Scientist: The target is a bacterial excisionase: MNNTDVPIWEKYTLSIEEASRYFRIGEKKLRKLAEENLDSGWVIVNGNRIQIKRKQFEKIIDTLDEI

The starting antibody Fv, numbered sequentially along each chain, is: VH: QVQLVQSGAEVKKPGSSVKVSCKASGGTSGNYFISWVRQAPGQGLEWMGWIIAFGGKANYAQKFQGRVIITADESSNTAYMELNSLKSEDTAVYYCAKLNLFLSPSSFRLQIGGSDIWGQGTMVTVSS VL: DIVLTQTPLSLPVSLGDQASISCRSSQSLVYSDGKSLLHWYLQKPGQSPKLLIYKASNRFSGVPDRFSGSGSGTDFTLKISRVEAEDLGVYFCSQSLSMSLITFGAGTKLELK

Co-folded model of the target and the binder:
């Protein structure tokens, strides 16, 4: 890692890989969740990449008992 | 358990705006979705939009897009609904309600299971 | 738009009667998990709506077992096995198939004969 990297817990958007580590959800499952809920306000499509709005997805996780 | 307490009744003139508040109290704070629904006198229920109570992005019914602003203030546990360019047809009781959110295990889609907690309603009267 | 049509609009009853209220959707409300995203509310005079049944057939916590919901797809029924005075009011069905589009039926007024 280089010295200029923003820590995952400080990023506004996370890649699927970063969000997988932060939320402890498998990458395949997290990608599926994102792809199925593009209209829920926590997913950004950035070109060919799916990114997760960290704070928004925290709020979604807080409302769920199971994932 | 959580209660939703709304601001008091308002009388407004056509062309003005109204901002109704909805404060969550009486339980532990949590992240949940707040929906806004209105009911004209003697009429049915009409959904306006929703927001996560702690400052998430609002989602609006197409009918109200551009006229309604739904916001939330985390520090006060309060959601707001502002309706602009009021017309006499906007005379109604405005309710806030908590949406039950759940995840479908087979499809991975977030689903709404109805609204289990409702505010007491706020009468907004628009008259010249 | 998904239109919900309730019948009847007014249902006069005597206490102790069985009551049945219908809700028909212009589109299927079946989600990919086989469940229908159709909900029932009761609004008593001067009060806010209260949730009775969610996802077609599930009674919400604290709702008496005299209330039952049935149906799937486009046709749904709410039944009250023995009407009590506290059951009087207006019943609404509602659908939440999409998070961006929630609609309600026009309501059925349950009232004494």
């Amino acid at each position: 890692m280089n010295n200029t990297d923003v820590p995952i817990w400080e990023k506004y958007t996370l890649s699927i890989e970063e969000a997988s580590r932060y939320f402890r959800i498998g990458e395949k499952k997290l990608r599926k969740l994102a792809e199925e809920n593009l209209d829920s306000g926590w997913v950004i499509v950035n070109g060919n990449r799916i990114q997760i709005k960290r704070k928004q997805f925290e709020k979604i996780i807080d409302t769920l008992d199971e994932i | 358990q959580v209660q939703l307490v709304q601001s008091g009744a308002e009388v407004k003139k056509p062309g003005s705006s109204v901002k109704v508040s909805c404060k969550a109290s009486g339980g532990t704070s949590g992240n949940y979705f707040i929906s806004w629904v209105r009911q004209a006198p003697g009429q049915g229920l009409e959904w306006m939009g929703w927001i996560i109570a702690f400052g998430g992005k609002a989602n609006y019914a197409q009918k109200f897009q551009g006229r309604v602003i739904i916001t939330a203030d985390e520090s006060s546990n309060t959601a707001y609904m502002e309706l602009n360019s009021l017309k006499s047809e906007d005379t109604a009781v405005y309710y806030c309600a908590k949406l039950n959110l759940f995840l479908s295990p087979s499809s991975f889609r977030l689903q709404i299971g109805g609204s289990d907690i409702w505010g007491q309603g706020t009468m907004v009267t628009v008259s010249s | 738009d998904i239109v919900l049509t309730q019948t009847p609009l007014s249902l006069p009853v005597s206490l102790g009667d069985q009551a049945s209220i219908s809700c028909r959707s212009s589109q299927s409300l079946v989600y990919s998990d086989g469940k229908s995203l159709l909900h029932w509310y009761l609004q008593k005079p001067g009060q806010s709506p209260k949730l009775l049944i969610y996802k077609a057939s599930n009674r919400f916590s604290g709702v008496p077992d005299r209330f039952s919901g049935s149906g799937s797809g486009t046709d749904f029924t709410l039944k009250i096995s023995r009407v009590e005075a506290e059951d009087l009011g207006v019943y609404f069905c509602s659908q939440s198939l999409s998070m961006s589009l929630i609609t309600f039926g026009a309501g059925t007024k349950l009232e004494l004969k």

Colleague: All structures and binding outcomes here are predicted rather than measured.

Scientist: The first mutant takes VH Ile52 to Ser and Gly55 to Leu. Ile52 rests against target Lys59, and Gly55 grazes target Gln56.

Colleague: Predicted binding is reduced, with no reliable pose. Serine may offer too little packing, or leucine may crowd the loop.

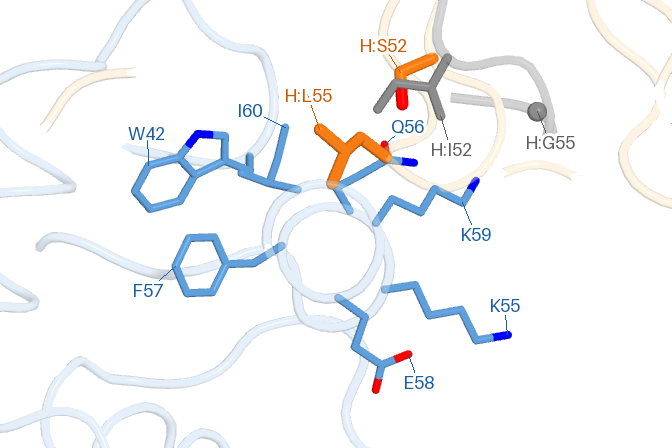
VH Ile52 to Ser and Gly55 to Leu are overlaid near target Gln56 and Lys59, with old side chains gray, new ones orange and the target blue. These views use one predicted model apiece and draw its polar contacts as dashes; only those that persist from model to model count as bonds in the text.

Scientist: What about VH Asn31 to Thr, Tyr32 to Ile, Gly55 to Val and Arg109 to Gly? Respectively, they touch target Asp62, brush Thr63, brush Gln56, and contact Glu36 while pairing with Asp39.

Colleague: That ranks lower, and its placement is uncertain. Glycine cannot form arginine's salt bridge, one possible cost among several.

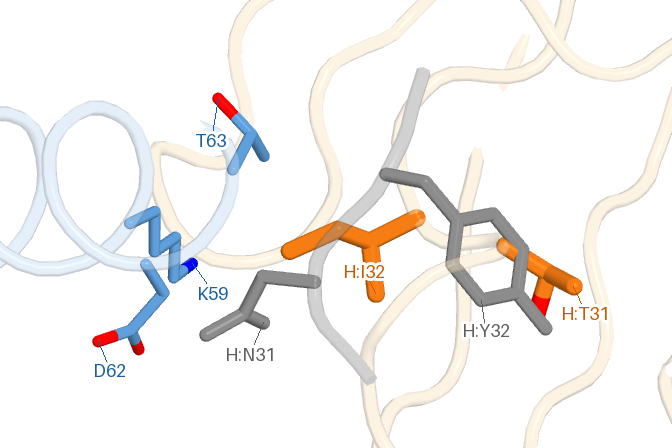
VH Asn31 to Thr and Tyr32 to Ile are overlaid near target Asp62 and Thr63.

Scientist: And VH Phe33 to Trp with Leu110 to Tyr? Both contact target Ile60, and Leu110 also meets Asn37 and Leu64.

Colleague: Predicted affinity falls, without a dependable pose. Two larger side chains may overfill the space around target Ile60.

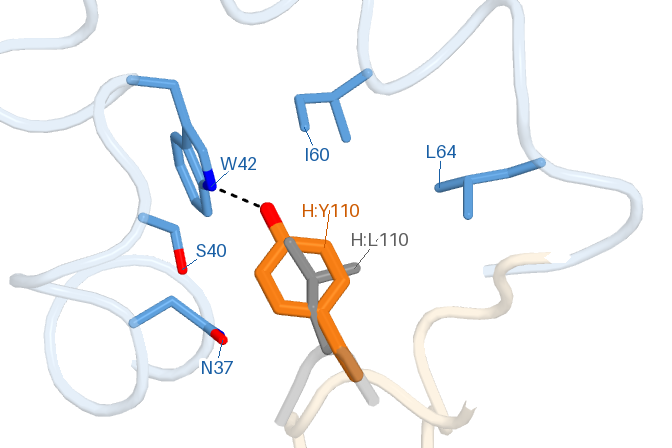
VH Leu110 to Tyr is shown near target Asn37, Trp42 and Ile60.

Scientist: Next come VH Phe33 to Tyr, Ile52 to Val, Phe54 to Arg and Phe108 to His. Phe33 touches target Ile60, the next two meet Lys59, and Phe108 lies along Lys29, Lys32, Leu33 and Glu36.

Colleague: The set is predicted to be harmful, leaving the pose unsettled. Making three phenylalanines more polar probably weakens hydrophobic packing.

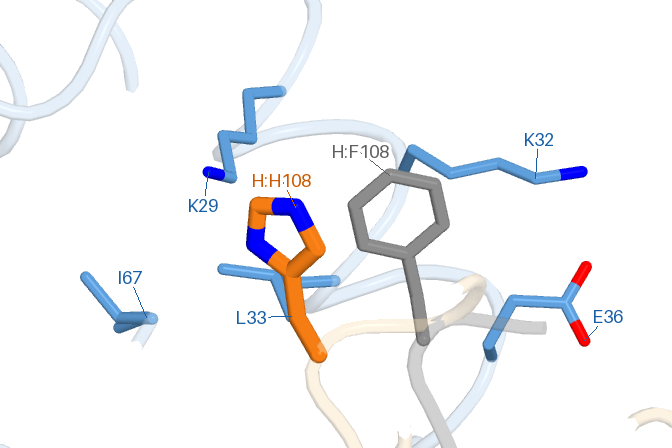
VH Phe108 to His is overlaid near target Lys29, Lys32 and Leu33.

Scientist: Consider VH Gly30 to Met, Gly55 to Ser, Leu103 to Ile and Phe108 to Leu. Gly30 has no lasting contact, Gly55 skims target Gln56, Leu103 meets Leu33, Leu64 and Ile67, and Phe108 covers the Lys29 to Glu36 helix.

Colleague: Predicted binding is improved, and this becomes the working design. VH Leu108 keeps target Lys29, Lys32, Leu33 and a backbone hydrogen bond to Asn37. VH Ile103 keeps target Leu33 and Leu64, VH Ser55 grazes target Gly41, and VH Met30 stays free.

Elsewhere, VH Tyr32 settles on target Thr63, and VH Phe54 on target Gln56 and Ile60. VH Arg109 trades its salt bridge with target Asp39 for Glu36, and VH Leu110 leaves target Leu64. The loops may seat better overall, but no single edit can take credit.

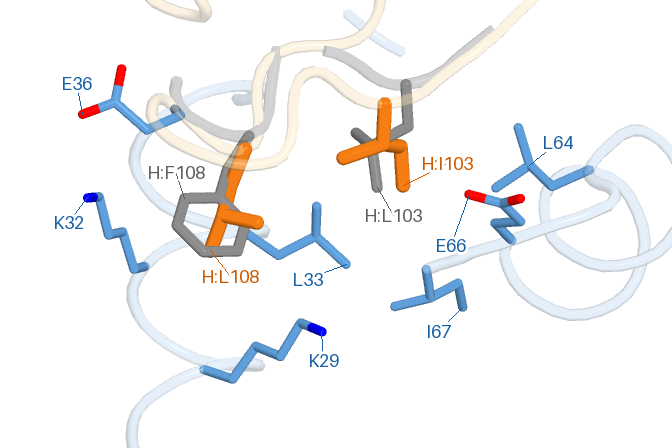
VH Phe108 to Leu and Leu103 to Ile are shown near target Lys32, Leu33 and Leu64.

Scientist: How about VH Tyr32 to Arg and Arg109 to Pro, at those contacts with target Thr63 and Glu36?

Colleague: Predicted affinity falls sharply, and no clear pose emerges. Proline removes the charge pairing and may distort CDR-H3.

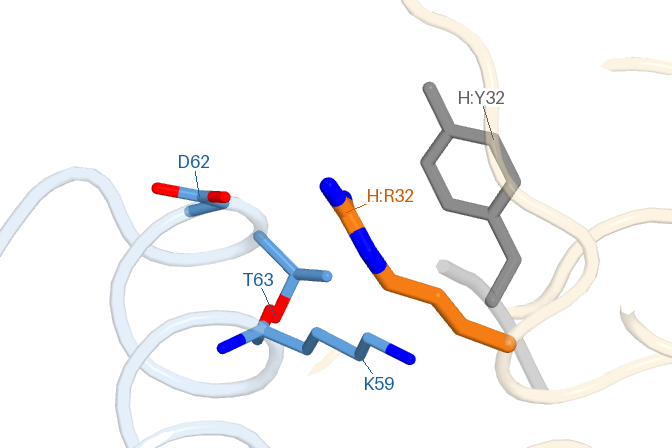
VH Tyr32 to Arg is overlaid near target Lys59 and Thr63.

Scientist: And VH Ser55 to Ala with Leu108 to Glu? Ser55 skims target Gly41, while Leu108 lies on Lys29, Lys32 and Leu33.

Colleague: It ranks far lower, with no trustworthy pose. Despite the lysines, this patch probably suits a nonpolar group against their carbon chains and target Leu33.

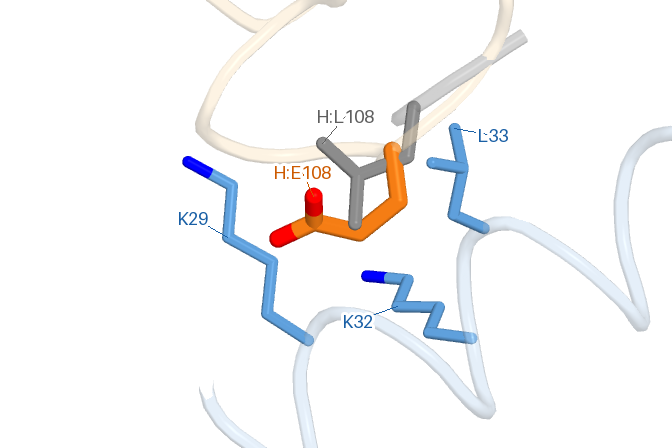
VH Leu108 to Glu is shown near target Lys29, Lys32 and Leu33.

Scientist: Take VH Ser107 to Lys and Arg109 to Tyr. Ser107 brushes target Lys32 and Glu36, and Arg109 pairs with Glu36.

Colleague: Predicted binding is greatly reduced, and the pose is unclear. The relocated positive charge may be a poor substitute for arginine, especially beside target Lys32.

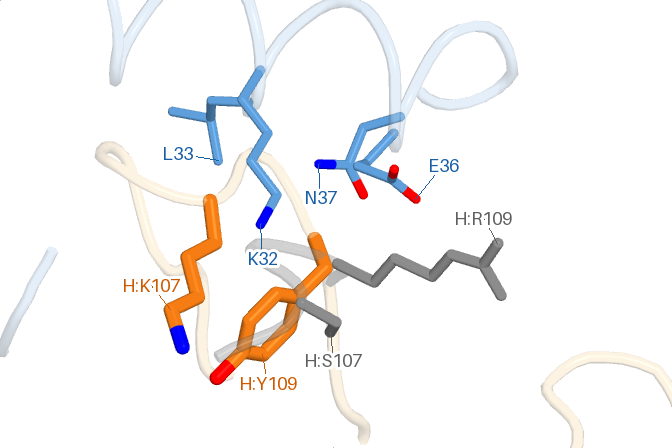
VH Ser107 to Lys and Arg109 to Tyr are overlaid near target Lys32 and Glu36.

Scientist: What of VH Tyr32 to Val and Leu110 to Phe? Tyr32 touches target Thr63, and Leu110 touches Asn37 and Ile60.

Colleague: Predicted affinity rises, so both edits join the working design. VH Val32 keeps target Thr63. VH Phe110 keeps its contacts, including a backbone hydrogen bond to target Asn37, and adds Ser40 and Trp42. VH Leu101 gains target Leu64. The ring plausibly fills this pocket better, though valine may contribute too.

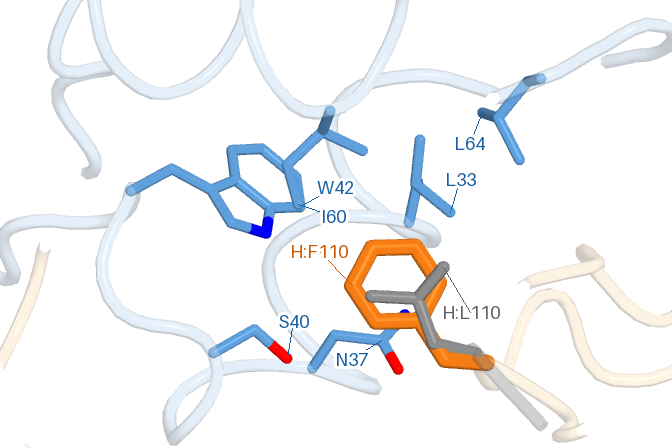
VH Leu110 to Phe is shown near target Asn37, Ser40, Trp42 and Ile60.

Scientist: Then VH Phe102 to Leu and VL Ser100 to Glu? The first grazes target Leu64, and the second has no stable contact.

Colleague: The pair is predicted to be helpful and enters the working design. Both positions stay peripheral, while VH Ile103 gains target Ile67. The contacts explain little, so the effect may be indirect.

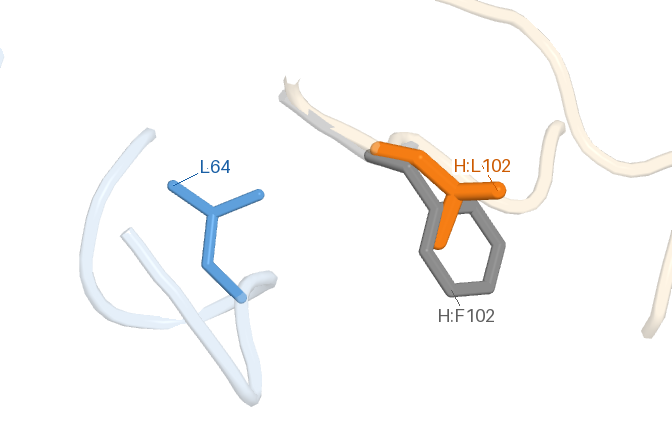
VH Phe102 to Leu is shown beside target Leu64.

Scientist: Now VH Val32 to Phe, Ile52 to Gln, Arg109 to Gln and Phe110 to Thr. Val32 currently meets target Lys59, Ile60 and Thr63, Ile52 meets Ser40, Arg109 meets Glu36, and Phe110 occupies the Trp42 pocket.

Colleague: This ranks much lower, without a credible pose. Threonine probably underfills the pocket, although any of the edits could matter.

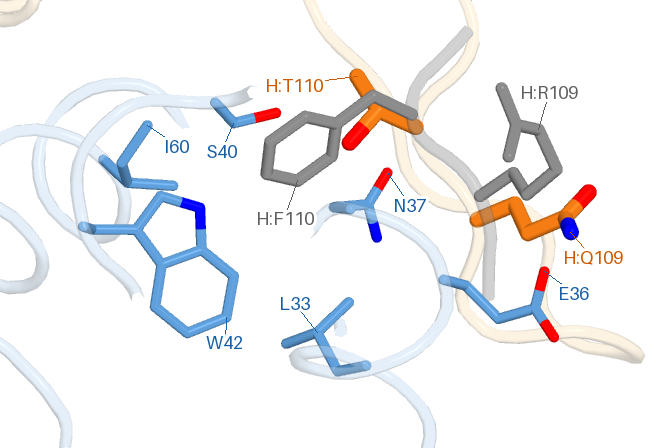
VH Arg109 to Gln and Phe110 to Thr are overlaid near target Glu36 and Trp42.

Scientist: What about VH Phe54 to Met and Phe110 to Tyr? Phe54 spans target Gly41, Gln56, Lys59 and Ile60, and Phe110 spans Asn37, Ser40, Trp42 and Ile60.

Colleague: Predicted affinity falls steeply. VH Met54 adds target Trp42, and VH Tyr110 hydrogen-bonds to it but loses Ile60. VH Ser55 bonds to target Asp39's backbone, while VH Val32 and Ile103 lose target Lys59 and Ile67, respectively. The new polar bonds apparently don't repay the lost packing.

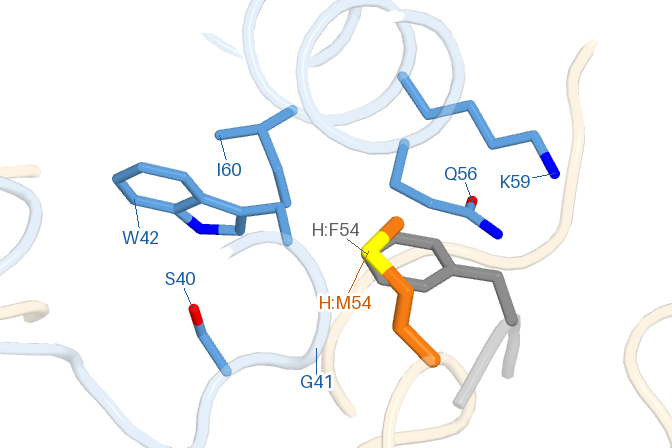
VH Phe54 to Met is shown near target Trp42, Gln56 and Ile60.

Scientist: And VH Ile52 to Met with Ile103 to Leu? Ile52 rests on target Ser40, and Ile103 on Leu33, Leu64 and Ile67.

Colleague: Predicted binding is strongly reduced. VH Met52 keeps target Ser40, but VH Leu103 loses target Leu64. Despite gains elsewhere, VH Val32 leaves target Lys59 and Ile60, and VH Ser106 loses its backbone bond to target Lys32. Altered side-chain shapes may shift the whole fit.

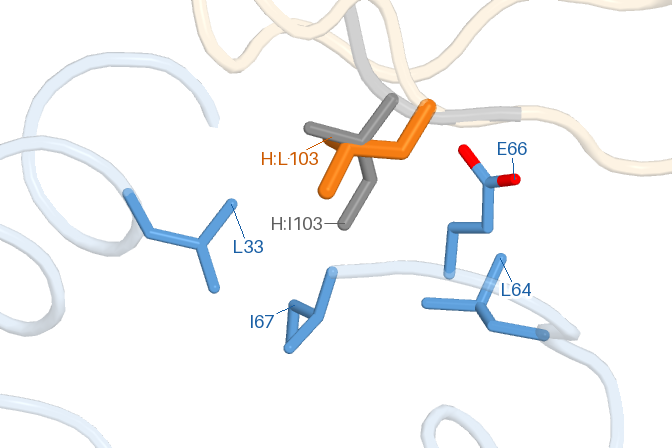
VH Ile103 to Leu is shown near target Leu33, Leu64 and Ile67.

Scientist: Consider VH Leu101 to Glu and Leu108 to Ile. Leu101 touches target Leu64, and Leu108 touches Lys29, Lys32 and Leu33.

Colleague: They are predicted to be very harmful, with no settled pose. A charge against target Leu64 is probably costly, and isoleucine's branching may fit poorly.

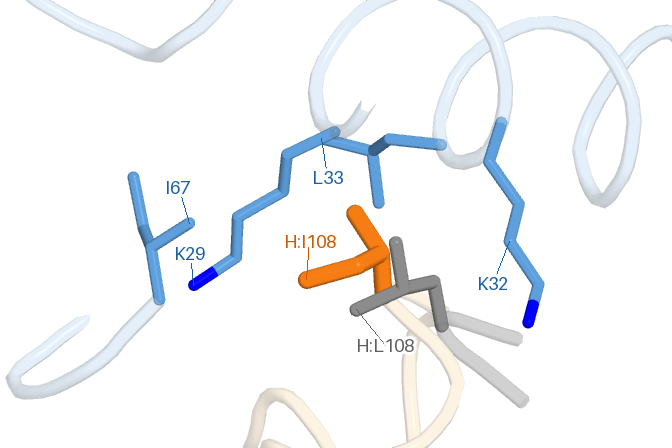
VH Leu108 to Ile is overlaid near target Lys29, Lys32 and Leu33.

Scientist: How about VH Leu101 to Phe, beside target Leu64, with VH Ser107 to Arg, which brushes target Lys32 and Glu36?

Colleague: The mutant ranks far lower. VH Phe101 keeps target Leu64, and VH Arg107 forms a salt bridge with target Glu36. However, VH Arg109 stops packing on that glutamate, and VH Val32 loses target Ile60. The larger residues may displace their neighbors.

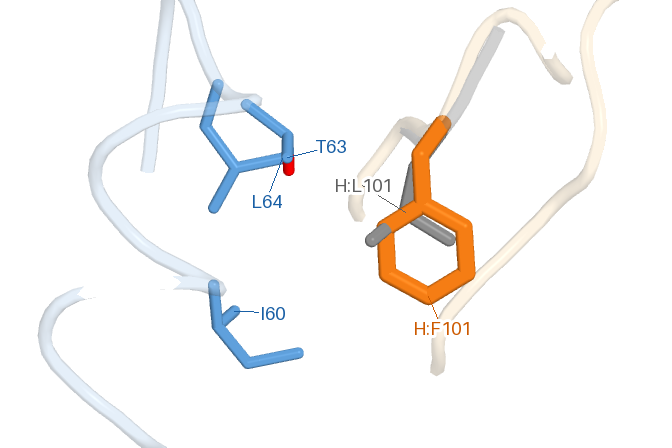
VH Leu101 to Phe is shown near target Ile60, Thr63 and Leu64.

Scientist: Take VH Phe54 to Tyr, Ile103 to Leu, Ser107 to Arg and Phe110 to Ile. Both rings touch target Ile60, Ile103 meets Leu33, Leu64 and Ile67, and Ser107 skims Lys32 and Glu36.

Colleague: Predicted affinity falls a long way, and the pose is unresolved. Several packing sites change together, so the cause is unclear.

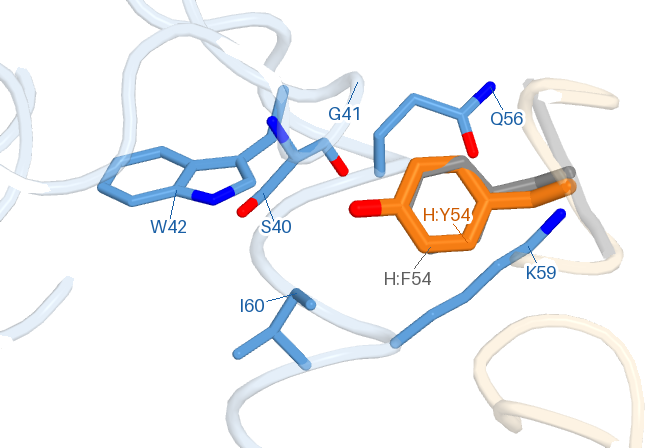
VH Phe54 to Tyr is overlaid near target Gly41, Gln56 and Ile60.

Scientist: And VH Val32 to Ala, Phe54 to Val, Ser55 to Arg and Ile103 to Pro? The first two share target Lys59 and Ile60, Ser55 grazes Gly41, and Ile103 lies on Leu33, Leu64 and Ile67.

Colleague: Predicted binding is heavily reduced, with no convincing pose. Shrinking three nonpolar contacts probably leaves gaps.

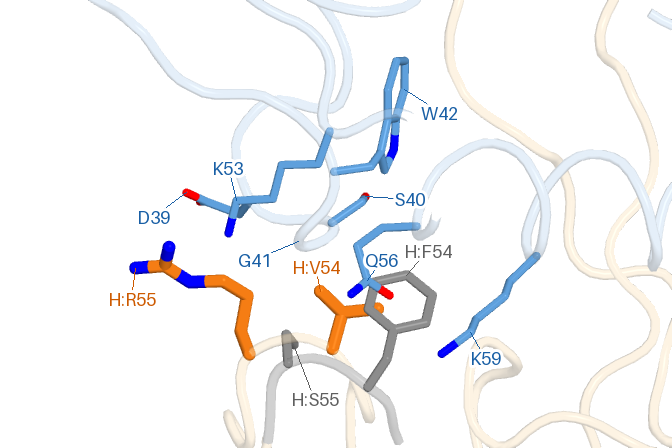
VH Phe54 to Val and Ser55 to Arg are overlaid near target Gly41, Gln56 and Lys59.

Scientist: What of VH Leu101 to Gly, Ser106 to Asp, Ser107 to Leu and Arg109 to Phe? Leu101 touches target Leu64, Ser106 bonds through its backbone to Lys32, Ser107 brushes Lys32 and Glu36, and Arg109 holds Glu36.

Colleague: It ranks much lower and lacks a reliable pose. Losing both the leucine's packing and the arginine may destabilize CDR-H3's fit.

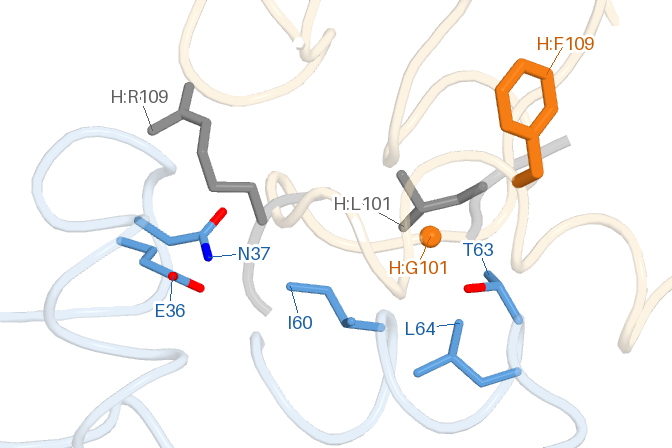
VH Leu101 to Gly and Arg109 to Phe are shown near target Leu64 and Glu36.

Scientist: Which design comes out best?

Colleague: The working design, carrying VH Met30, Val32, Ser55, Leu102, Ile103, Leu108 and Phe110, plus VL Glu100. It ranks far higher than the start, with a confidently predicted interface: VH: QVQLVQSGAEVKKPGSSVKVSCKASGGTSMNVFISWVRQAPGQGLEWMGWIIAFSGKANYAQKFQGRVIITADESSNTAYMELNSLKSEDTAVYYCAKLNLLISPSSLRFQIGGSDIWGQGTMVTVSS VL: DIVLTQTPLSLPVSLGDQASISCRSSQSLVYSDGKSLLHWYLQKPGQSPKLLIYKASNRFSGVPDRFSGSGSGTDFTLKISRVEAEDLGVYFCSQSLSMELITFGAGTKLELK

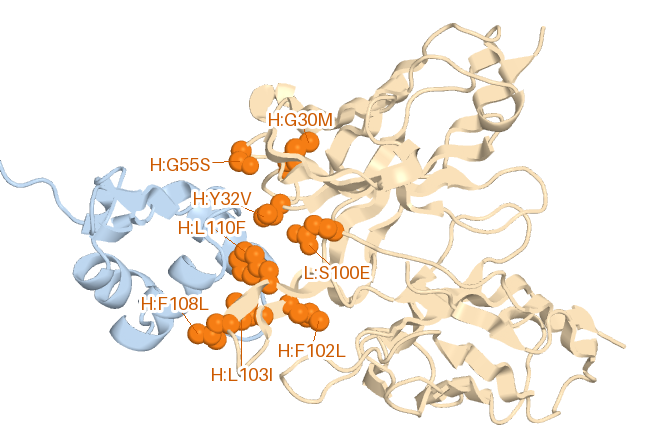
The final complex shows the target pale blue, the binder pale orange and the changed side chains as orange spheres.

Scientist: So what does this target want?

Colleague: The predictions favor closely fitted nonpolar side chains on VH. Leu101, Ile103 and Leu108 cover target Leu33, Leu64, Ile67 and the Lys29 and Lys32 stems. VH Phe54 and Phe110 flank target Ile60, the latter reaching Trp42, while compact VH Val32 meets target Lys59, Ile60 and Thr63, and VH Ile52 meets target Ser40.

Polar support comes from VH Arg109 at target Glu36, VH Glu74 at target Lys59, and CDR-H3 backbone bonds to target Lys32 and Asn37. The predictions disfavor charges at VH 101 and 108, hydroxyls on those two rings, bulk at VH 107, replacing VH Arg109, and trading packing for new polar bonds. Every mutant combines edits, so these preferences remain inferences.